# Refining a Nanobody Against the *Serratia marcescens* Type 4 Pilin, Edit by Edit

The most distinctive feature of this site was an arginine. It sat on a strand, a positive charge beside helices whose exposed faces offered mostly small or greasy side chains. A binder here had to answer the charge and also fit the helices closely. The target was the type 4 pilus major pilin from *Serratia marcescens*, the building block of a thin filament on the bacterial surface. The binder was a nanobody, a single antibody domain.

Structures and binding verdicts alike came from structure prediction, not from measurement.

Target sequence: MMEAFISGFENVSVDACPKFVSQAGASFFKIVVGSREVKNTEANQDLDMATLANACISNDDGYGGRPITVYFYDK

Starting nanobody: QVQLQESGGGLVQAGGSLRLSCAASGRTSNIESMAWFRQTPGKEREFVAAIDWDGGRELYADSVKGRLTISRGNAKNTVSLQMNVLKPDDTAVYYCAATEREKNNDLLYWGQGTQVTVSS

Structure prediction before any mutation:
């Protein structure tokens, strides 16, 4: 049994966020953007671009172009 | 329930401009963001732009930066897409989307779409 692998990427810009997640995240079963789960195939939640765009712009913990942390989960 | 109604689509010559509008109605108090997508036949729906409901933050696809501008409309619960220097490649059905946060889940609503056709 393989352990789950978590890849974390800090300081992702708002502009880069949707492309980074959609292009890099295709093979991962779960993706979390900031505090928002945007993909989880175990919960039957496929990546949805409208949900992703919301997650990329709505997590406000900074001033003007705040950093975003993205987590990718693989089995 | 949230209902979305797009307007402002039509036929325009290349280099021209259009302004799309999307009005949200129904239970709108939990909407967190709104966005525009577009789709041509036989292709997947393409992200165009998004705007944060409260903070006014904007996000654009690279293919539209500098030409298309998303903004809050004058009316409550309305967003607009100003489309300038239009190209034939911008021809598509444009869809408005709204994202509602309910507990730990995001709920997604779509409009019916409005056709934009850019002639050479």
């Amino acid at each position: 049994m393989m352990e789950a692998f978590i890849s974390g990427f800090e300081n992702v810009s708002v502009d880069a966020c949707p492309k980074f997640v959609s292009q890099a995240g295709a093979s991962f079963f779960k993706i979390v953007v900031g505090s928002r789960e945007v993909k989880n195939t175990e919960a039957n939640q496929d990546l949805d671009m409208a949900t992703l765009a919301n997650a990329c712009i709505s997590n406000d913990d900074g001033y003007g172009g705040r950093p975003i942390t993205v987590y990718f989960y693989d089995k | 329930q949230v209902q979305l109604q797009e307007s402002g689509g039509g036929l325009v010559q290349a280099g021209g401009s259009l302004r799309l509008s999307c009005a949200a109605s129904g239970r709108t108090s939990n909407i967190e963001s709104m966005a525009w997508f577009r789709q041509t036949p036989g292709k997947e729906r393409e992200f165009v732009a998004a705007i944060d409901w409260d903070g006014g933050r904007e996000l654009y696809a690279d293919s539209v930066k500098g030409r298309l501008t998303i903004s809050r409309g004058n009316a409550k619960n309305t967003v607009s897409l100003q489309m300038n220097v239009l190209k034939p490649d911008d021809t598509a059905v444009y869809y408005c989307a709204a994202t509602e946060r309910e507990k730990n889940n995001d709920l997604l609503y779509w409009g019916q779409g409005t056709q934009v056709t850019v002639s050479s």

Residues were numbered sequentially along each chain. The arginine was the target's Arg36. In the starting model, the nanobody's Glu32 formed a salt bridge with it and hydrogen-bonded to the target's Asn54, while the nanobody's Arg101 lay close by with the same charge as Arg36. Leu59 of the nanobody packed among Val14, Asp15, Pro18, Ala53 and Ile57 of the target. At the edges, the nanobody's Asp62 paired with the target's Lys19, and its Lys65 with the target's Asp15. Phe37, Leu108 and Trp110 of the nanobody all packed on the target's Ala50.

Each mutant below was compared with the baseline, meaning the best design so far.

## 1. Tyrosine in place of Leu59

Leu59, in CDR2, was the nanobody's main greasy contact, packed against the target's Val14, Asp15, Pro18, Ala53 and Ile57. The edit exchanged its compact side chain for a larger aromatic ring ending in a hydroxyl.

Binding was evaluated for tyrosine in place of Leu59, which was predicted to hurt binding badly. The baseline stayed as it was. The mutant could not be placed on the target with any confidence, so it had no contacts worth reading. The likely reason was size: the ring probably did not fit where leucine had.

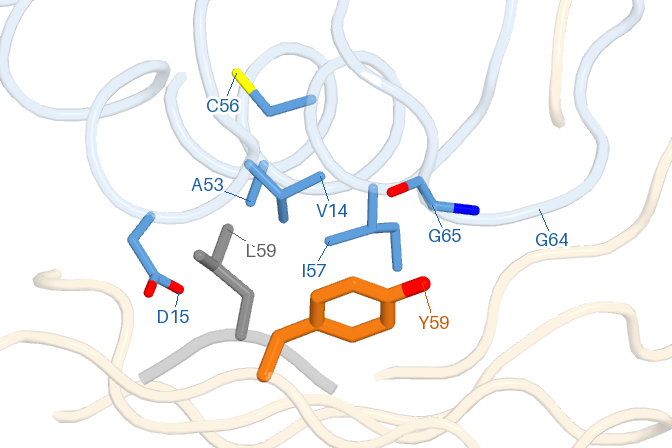
Tyrosine in place of Leu59, with the old side chain in gray, the new one in orange and target residues including Val14, Asp15, Ala53 and Ile57 in blue. The close-ups each come from a single predicted structure, whose polar contacts are dashed; the text goes by what most predictions agree on, which may be fewer bonds.

## 2. Serine in place of Gly55

Gly55, also in CDR2, made no lasting contact with the target. Serine added a small hydroxyl-bearing side chain.

Serine in place of Gly55 vs. the baseline: predicted to be about equivalent, so the edit was not kept. The new serine did not reach the target either. Elsewhere, the nanobody's Glu32 gained packing on the target's Asn54, while its Arg101 lost packing on Arg36. A small side chain that touched nothing probably had little to offer or to spoil.

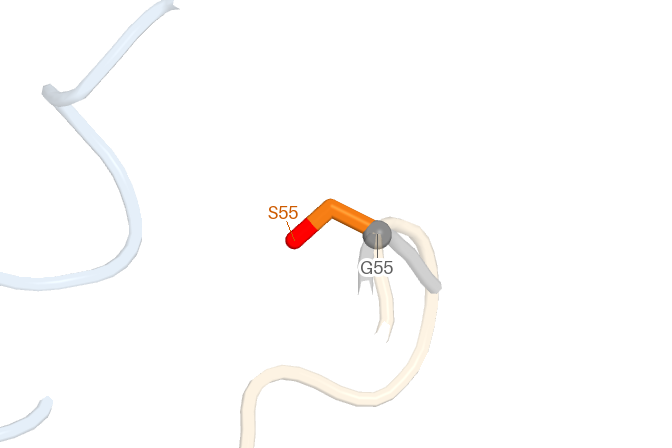
Serine in place of Gly55, with no target residue close enough to be drawn.

## 3. Glutamine in place of Glu32

Glu32, in CDR1, held the salt bridge to the target's Arg36 and a hydrogen bond to its Asn54. Glutamine has nearly the same shape but no charge.

The glutamine mutant's predicted grip on the target was about as tight as before, and the baseline did not change. Gln32 kept a hydrogen bond to Arg36 but lost the one to Asn54. The polar amide may have made up for much of the missing charge.

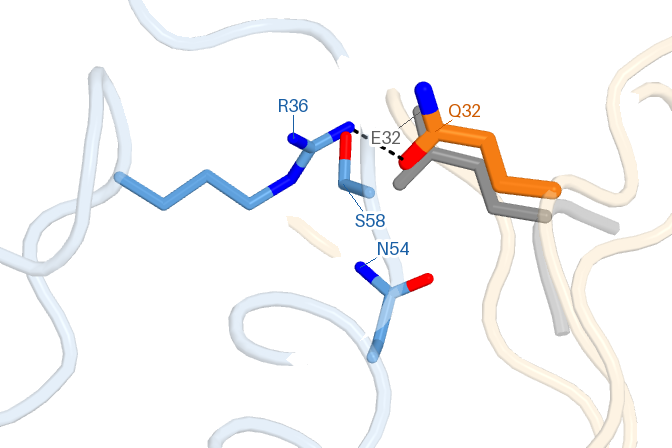
Glutamine in place of Glu32, near the target's Arg36, Asn54 and Ser58.

## 4. Glycine in place of Ser33

Ser33, next along in CDR1, hydrogen-bonded to the target's Asn54 and packed on Asn54 and Ile57. Glycine removed the side chain altogether.

Binding was evaluated for glycine in place of Ser33, which was predicted to hurt binding, and the baseline was retained. The model gave no trustworthy placement for the mutant. Glycine had no side chain with which to replace the lost hydrogen bond or packing, which probably explains the drop.

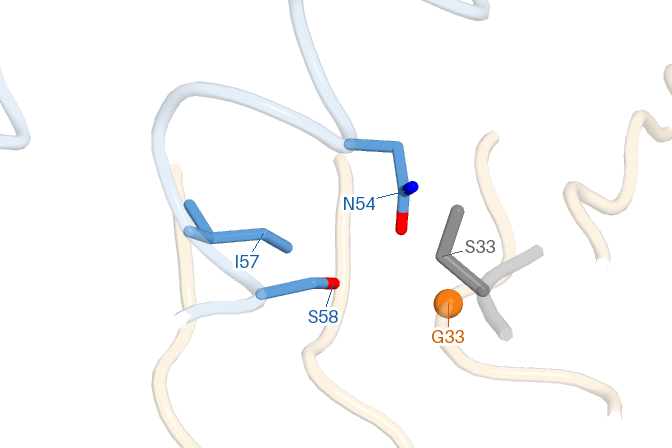
Glycine in place of Ser33, near the target's Asn54, Ile57 and Ser58.

## 5. Tryptophan in place of Asp52

Asp52, in CDR2, packed on the target's Ile57. The edit replaced a small, charged side chain with the largest aromatic one.

Tryptophan in place of Asp52 vs. the baseline: far weaker, by prediction. The edit was dropped. No dependable pose emerged, so the new side chain's contacts could not be read. Tryptophan differed from aspartate in both bulk and polarity, and either could have been the cause.

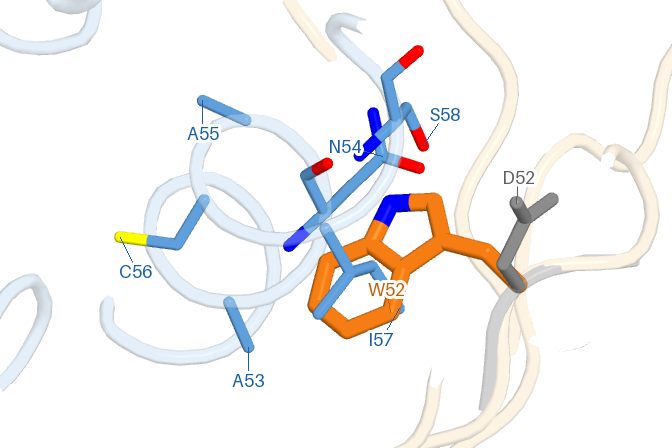
Tryptophan in place of Asp52, laid onto the earlier design's pose, near the target's Ala53, Asn54, Ile57 and Ser58.

## 6. Tryptophan in place of Arg57

The nanobody's Arg57, at the far end of CDR2, made only marginal contact with the target's Ile57, Asn59 and Arg66. Tryptophan brought a broad, greasy ring system to the same spot.

The tryptophan mutant's grip on the target was predicted to be far looser than before, so Arg57 remained in the baseline. Once more the mutant had no reliable placement. Tryptophan's bulk was the likeliest obstacle.

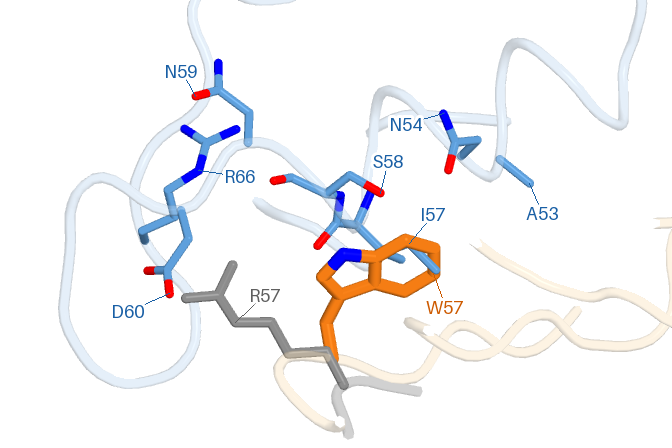
Tryptophan in place of Arg57, laid onto the earlier design's pose, near the target's Ile57, Asn59, Asp60 and Arg66.

## 7. Valine in place of Arg57

The same arginine, with its marginal contacts, was edited again. Valine was also greasy, but much smaller than tryptophan and uncharged.

Binding was evaluated for valine in place of Arg57, which was predicted to help binding. The mutant became the new baseline. Val57 packed on the target's Val14 and Ile57, both greasy themselves. A small hydrophobic side chain probably suited that surface better than a long charged one.

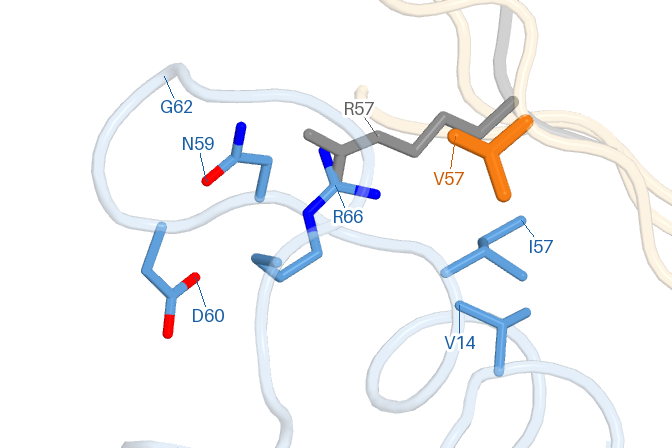
Valine in place of Arg57, near the target's Val14, Ile57, Asn59 and Arg66.

## 8. Valine in place of Asp52

Asp52 still packed on the target's Ile57. Valine was close to aspartate in size, but had neither charge nor polarity.

Valine in place of Asp52 vs. the baseline: predicted to be far weaker, and the edit was set aside. The mutant had no confident position on the target. Since valine was not bulky, the loss of polarity was the more likely culprit at this position.

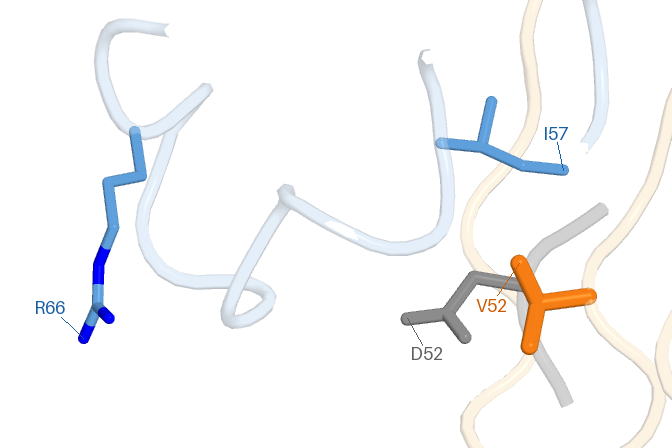
Valine in place of Asp52, near the target's Ile57 and Arg66.

## 9. Asparagine in place of Asp52, histidine in place of Thr99, asparagine in place of Leu108

Three edits came together. Asp52 packed on the target's Ile57. In CDR3, Thr99 packed on Asn54 and Leu108 on Ala50.

The triple mutant's grip on the target was predicted to be tighter than before, and all three edits entered the baseline. Asn52 kept its packing on Ile57 and added a hydrogen bond to that residue's backbone. His99 packed on Thr51 and Asn54 and hydrogen-bonded to Asn54. Asn108 hydrogen-bonded to Asp48 and Thr51 while still packing on Ala50. A salt bridge between the nanobody's Asp106 and the target's Arg36 was lost. The added polar contacts probably helped, but nothing separated the three edits.

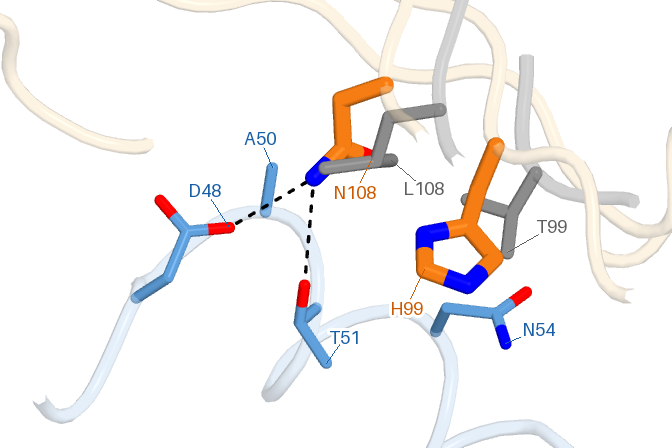
Histidine in place of Thr99 and asparagine in place of Leu108, near the target's Asp48, Ala50, Thr51 and Asn54.

## 10. Histidine in place of Leu59

Leu59 now packed on the target's Val14, Pro18, Ala53 and Ile57. Histidine offered a polar ring, smaller than tyrosine's.

Binding was evaluated for histidine in place of Leu59, which was predicted to hurt binding severely. Leucine stayed in the baseline. The mutant's pose was too uncertain to interpret. As with tyrosine, a flat ring was probably a poor substitute for leucine's compact shape.

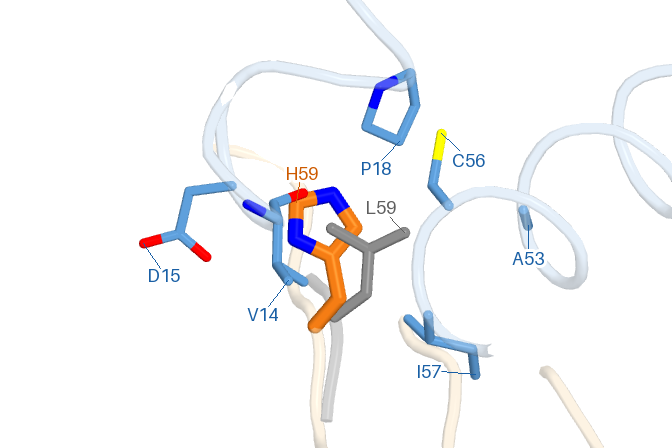
Histidine in place of Leu59, near the target's Val14, Pro18, Ala53 and Ile57.

## 11. Serine in place of Gly55, on the newer baseline

This edit was repeated now that the surrounding residues had changed. Gly55 still made no steady contact with the target.

Serine in place of Gly55 vs. the baseline: about equivalent, by prediction, so glycine stayed. Ser55 only grazed the target's Ile57. Nearby, the nanobody's Glu32 gained packing on the target's Ser58, and its Asn52 a hydrogen bond to the same residue. Those gains did not translate into a better prediction, and the contacts do not show why.

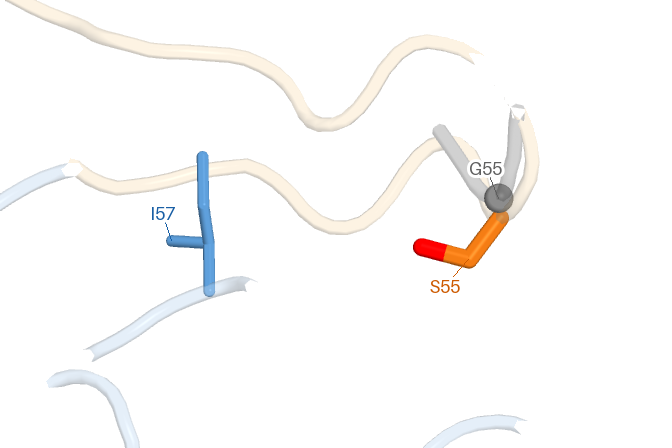
Serine in place of Gly55 on the newer baseline, near the target's Ile57.

## 12. Tyrosine in place of Asp106

Asp106, in CDR3, packed on the target's Thr51. Tyrosine replaced a short acid with a large ring.

The tyrosine mutant's predicted grip on the target was far looser than before, and the baseline was unchanged. Tyr106 made only slight contact with Asp48 and Thr51. Around it, the nanobody's His99 lost its packing on Thr51, Asn108 its hydrogen bond to Thr51, and Trp110 its packing on Ala50. The larger side chain probably crowded its neighbors out of place.

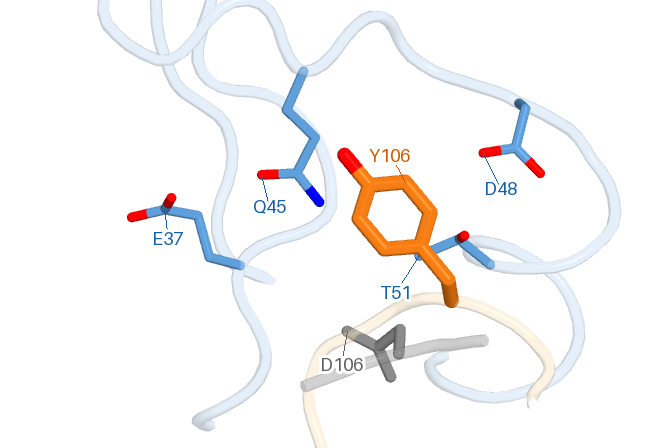
Tyrosine in place of Asp106, near the target's Glu37, Gln45, Asp48 and Thr51.

## 13. Lysine in place of Asp54, serine in place of Gly55, tyrosine in place of Arg101

Another three edits were made at once. Asp54 and Gly55 had no steady contact with the target. Arg101 packed on the target's Arg36 despite their matching charges.

Binding was evaluated for this triple mutant, which was predicted neither to help nor to hurt binding appreciably. None of the edits was carried forward. Lys54 packed on the target's Tyr63, and Ser55 both packed there and hydrogen-bonded to that residue's backbone. Tyr101 kept the packing on Arg36 without the like charge, and the nanobody's Ser33 gained packing on Ile57. Why these apparent gains added up to so little is not clear from the contacts.

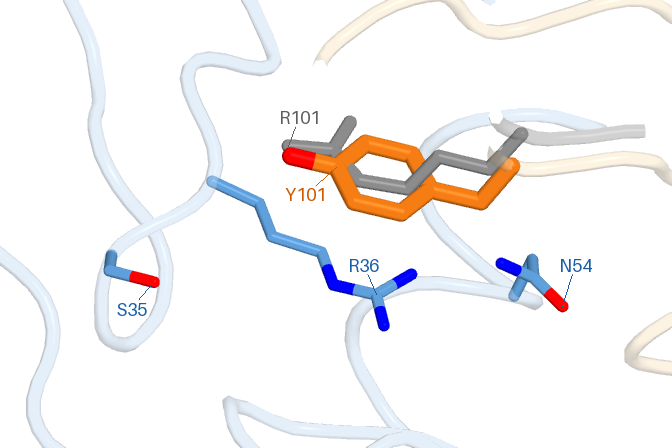
Tyrosine in place of Arg101, near the target's Ser35, Arg36 and Asn54.

## 14. Serine in place of Leu59

Leu59 still packed on the target's Val14, Pro18, Ala53 and Ile57. Serine was smaller and polar, and gave up most of that greasy surface.

Serine in place of Leu59 vs. the baseline: predicted to be roughly equivalent, so leucine was kept. Ser59 hydrogen-bonded to the backbone of Val14. The nanobody's Phe47 gained packing on Pro18, and the backbone of its Tyr60 hydrogen-bonded to Asp15. Against that, Asp62 lost its salt bridge with Lys19, and Glu32 came close to the like-charged Asp60. The new hydrogen bonds may have offset the lost packing.

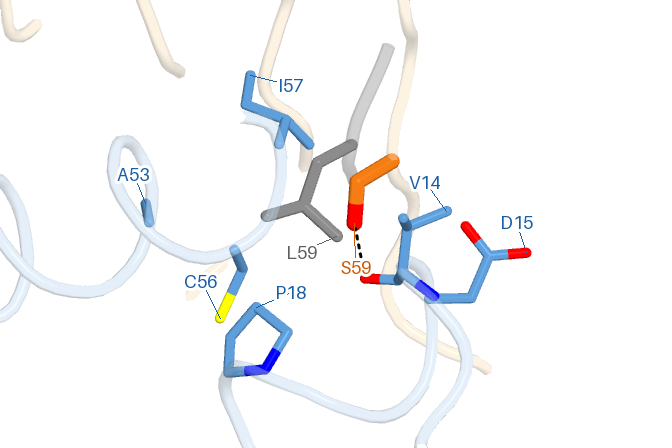
Serine in place of Leu59, near the target's Val14, Asp15, Pro18, Ala53 and Ile57.

## 15. Lysine in place of Glu102

Glu102, in CDR3, had no steady contact with the target. Lysine reversed its charge.

The lysine mutant's grip on the target was predicted to be tighter than before, and it became the baseline. Lys102 itself still touched nothing steadily. Elsewhere, the nanobody's Glu32 packed on Ser58, Asn52 hydrogen-bonded to the backbone of Gly62, and Asp54 packed on Tyr63, while Asp106 lost its packing on Thr51. Any benefit was therefore probably indirect, and the contacts do not reveal how it arose.

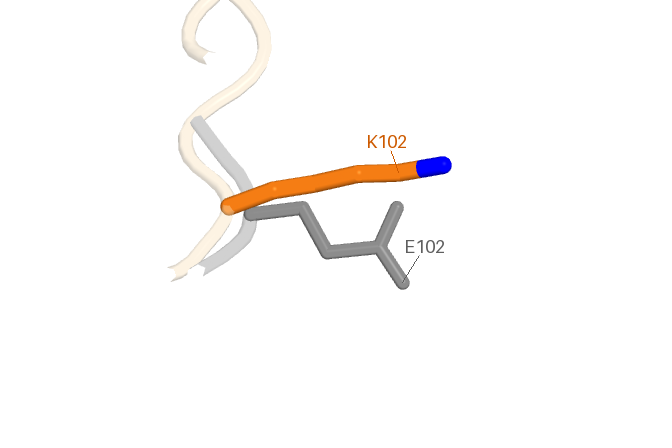
Lysine in place of Glu102, with no target residue close enough to be drawn.

## 16. Arginine in place of Val57

Val57 now packed on the target's Val14, Ile57, Gly64 and Gly65. This edit restored the starting residue within the newer design.

Binding was evaluated for arginine in place of Val57, which was predicted to hurt binding badly. Valine was retained. Arg57 still packed on Val14 and Ile57 and hydrogen-bonded to the backbones of Ile57 and Ser58, and the nanobody's Arg101 gained a salt bridge with Asp60. Yet the three contacts that had appeared with Lys102 were lost, as was the packing on both glycines. The longer, charged side chain probably fitted this tight surface less well.

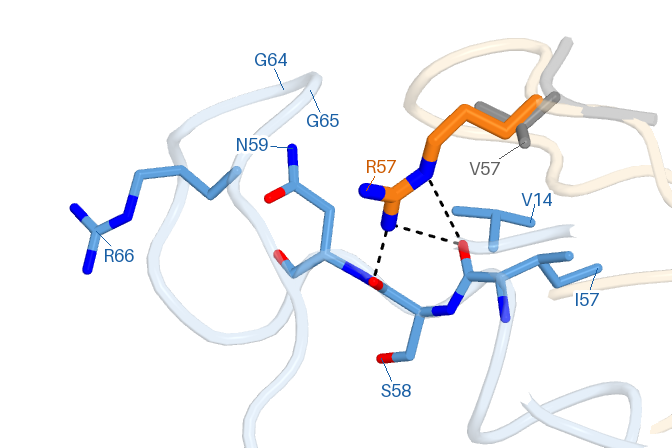
Arginine in place of Val57, near the target's Val14, Ile57, Ser58, Gly64 and Gly65.

## 17. Proline in place of Ala50, valine in place of Leu59, phenylalanine in place of Arg101

Ala50 of the nanobody made slight contact with the target's Ala53 and Ile57. Leu59 packed on Val14, Pro18, Ala53 and Ile57. Arg101 packed on Arg36 and hydrogen-bonded to the backbone of Asp60.

This triple mutant vs. the baseline: far weaker, by prediction, and none of its edits was kept. The model found no confident placement. Proline's rigidity may have disturbed the loop, but no mutant tested the three edits apart, so the blame cannot be assigned.

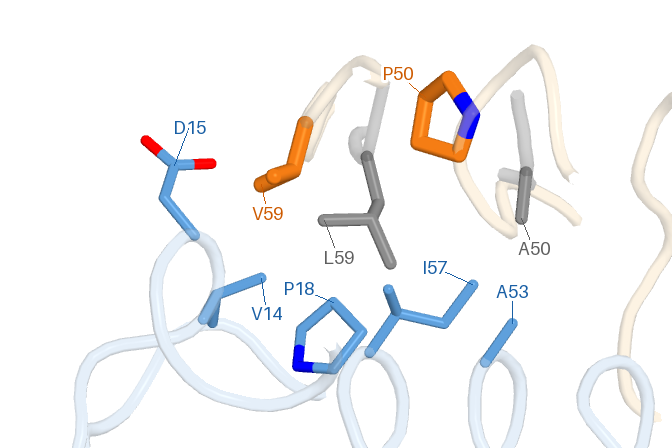
Valine in place of Leu59 and proline in place of Ala50, laid onto the earlier design's pose, near the target's Val14, Asp15, Pro18, Ala53 and Ile57.

## The design that came through

The best design overall was the lysine-102 mutant. It carried five changes from the start: Asn52, Val57, His99, Lys102 and Asn108. It was predicted to bind far better than the starting nanobody, with a confidently modelled interface.

Final nanobody: QVQLQESGGGLVQAGGSLRLSCAASGRTSNIESMAWFRQTPGKEREFVAAINWDGGVELYADSVKGRLTISRGNAKNTVSLQMNVLKPDDTAVYYCAAHERKKNNDLNYWGQGTQVTVSS

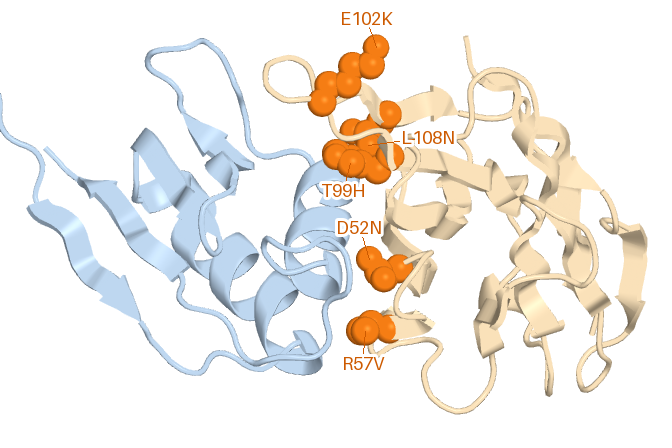
The whole final complex, with the target in pale blue, the binder in pale orange and the side chains that differ from the start as orange spheres.

## What this target wants from a binder

The predictions favored a close-fitting CDR2 against the target's Val14 and Ile57. Position 57 of the nanobody wanted a small hydrophobic side chain: valine did well, while tryptophan and arginine did not. At position 59, leucine remained the safest choice. Serine was tolerated, but the rings of tyrosine and histidine were not, and valine was tried only within a failed combination. Position 52 appeared to need something small and polar. Aspartate served, and asparagine arrived in a successful trio, whereas valine and tryptophan were both predicted to be costly.

In CDR1, the predictions favored keeping Ser33 for the target's Asn54 and Ile57. Facing Arg36, position 32 wanted a polar partner, and glutamate and glutamine were about equal when tested in the starting design.

In CDR3, His99 and Asn108 gave polar contacts to the helix around Thr51 and Asn54, though their separate worth is unknown. Tyrosine at position 106 was best avoided. Lys102 was favored without touching the target, a reminder that contacts do not explain everything. Position 55 accepted glycine or serine with little difference. Proline at 50 and phenylalanine at 101 remain doubtful rather than excluded, since they were tried only together. The framework contacts, including Phe37, Phe47, Asp62, Lys65 and Trp110, were never edited, so their importance is presumed, not tested.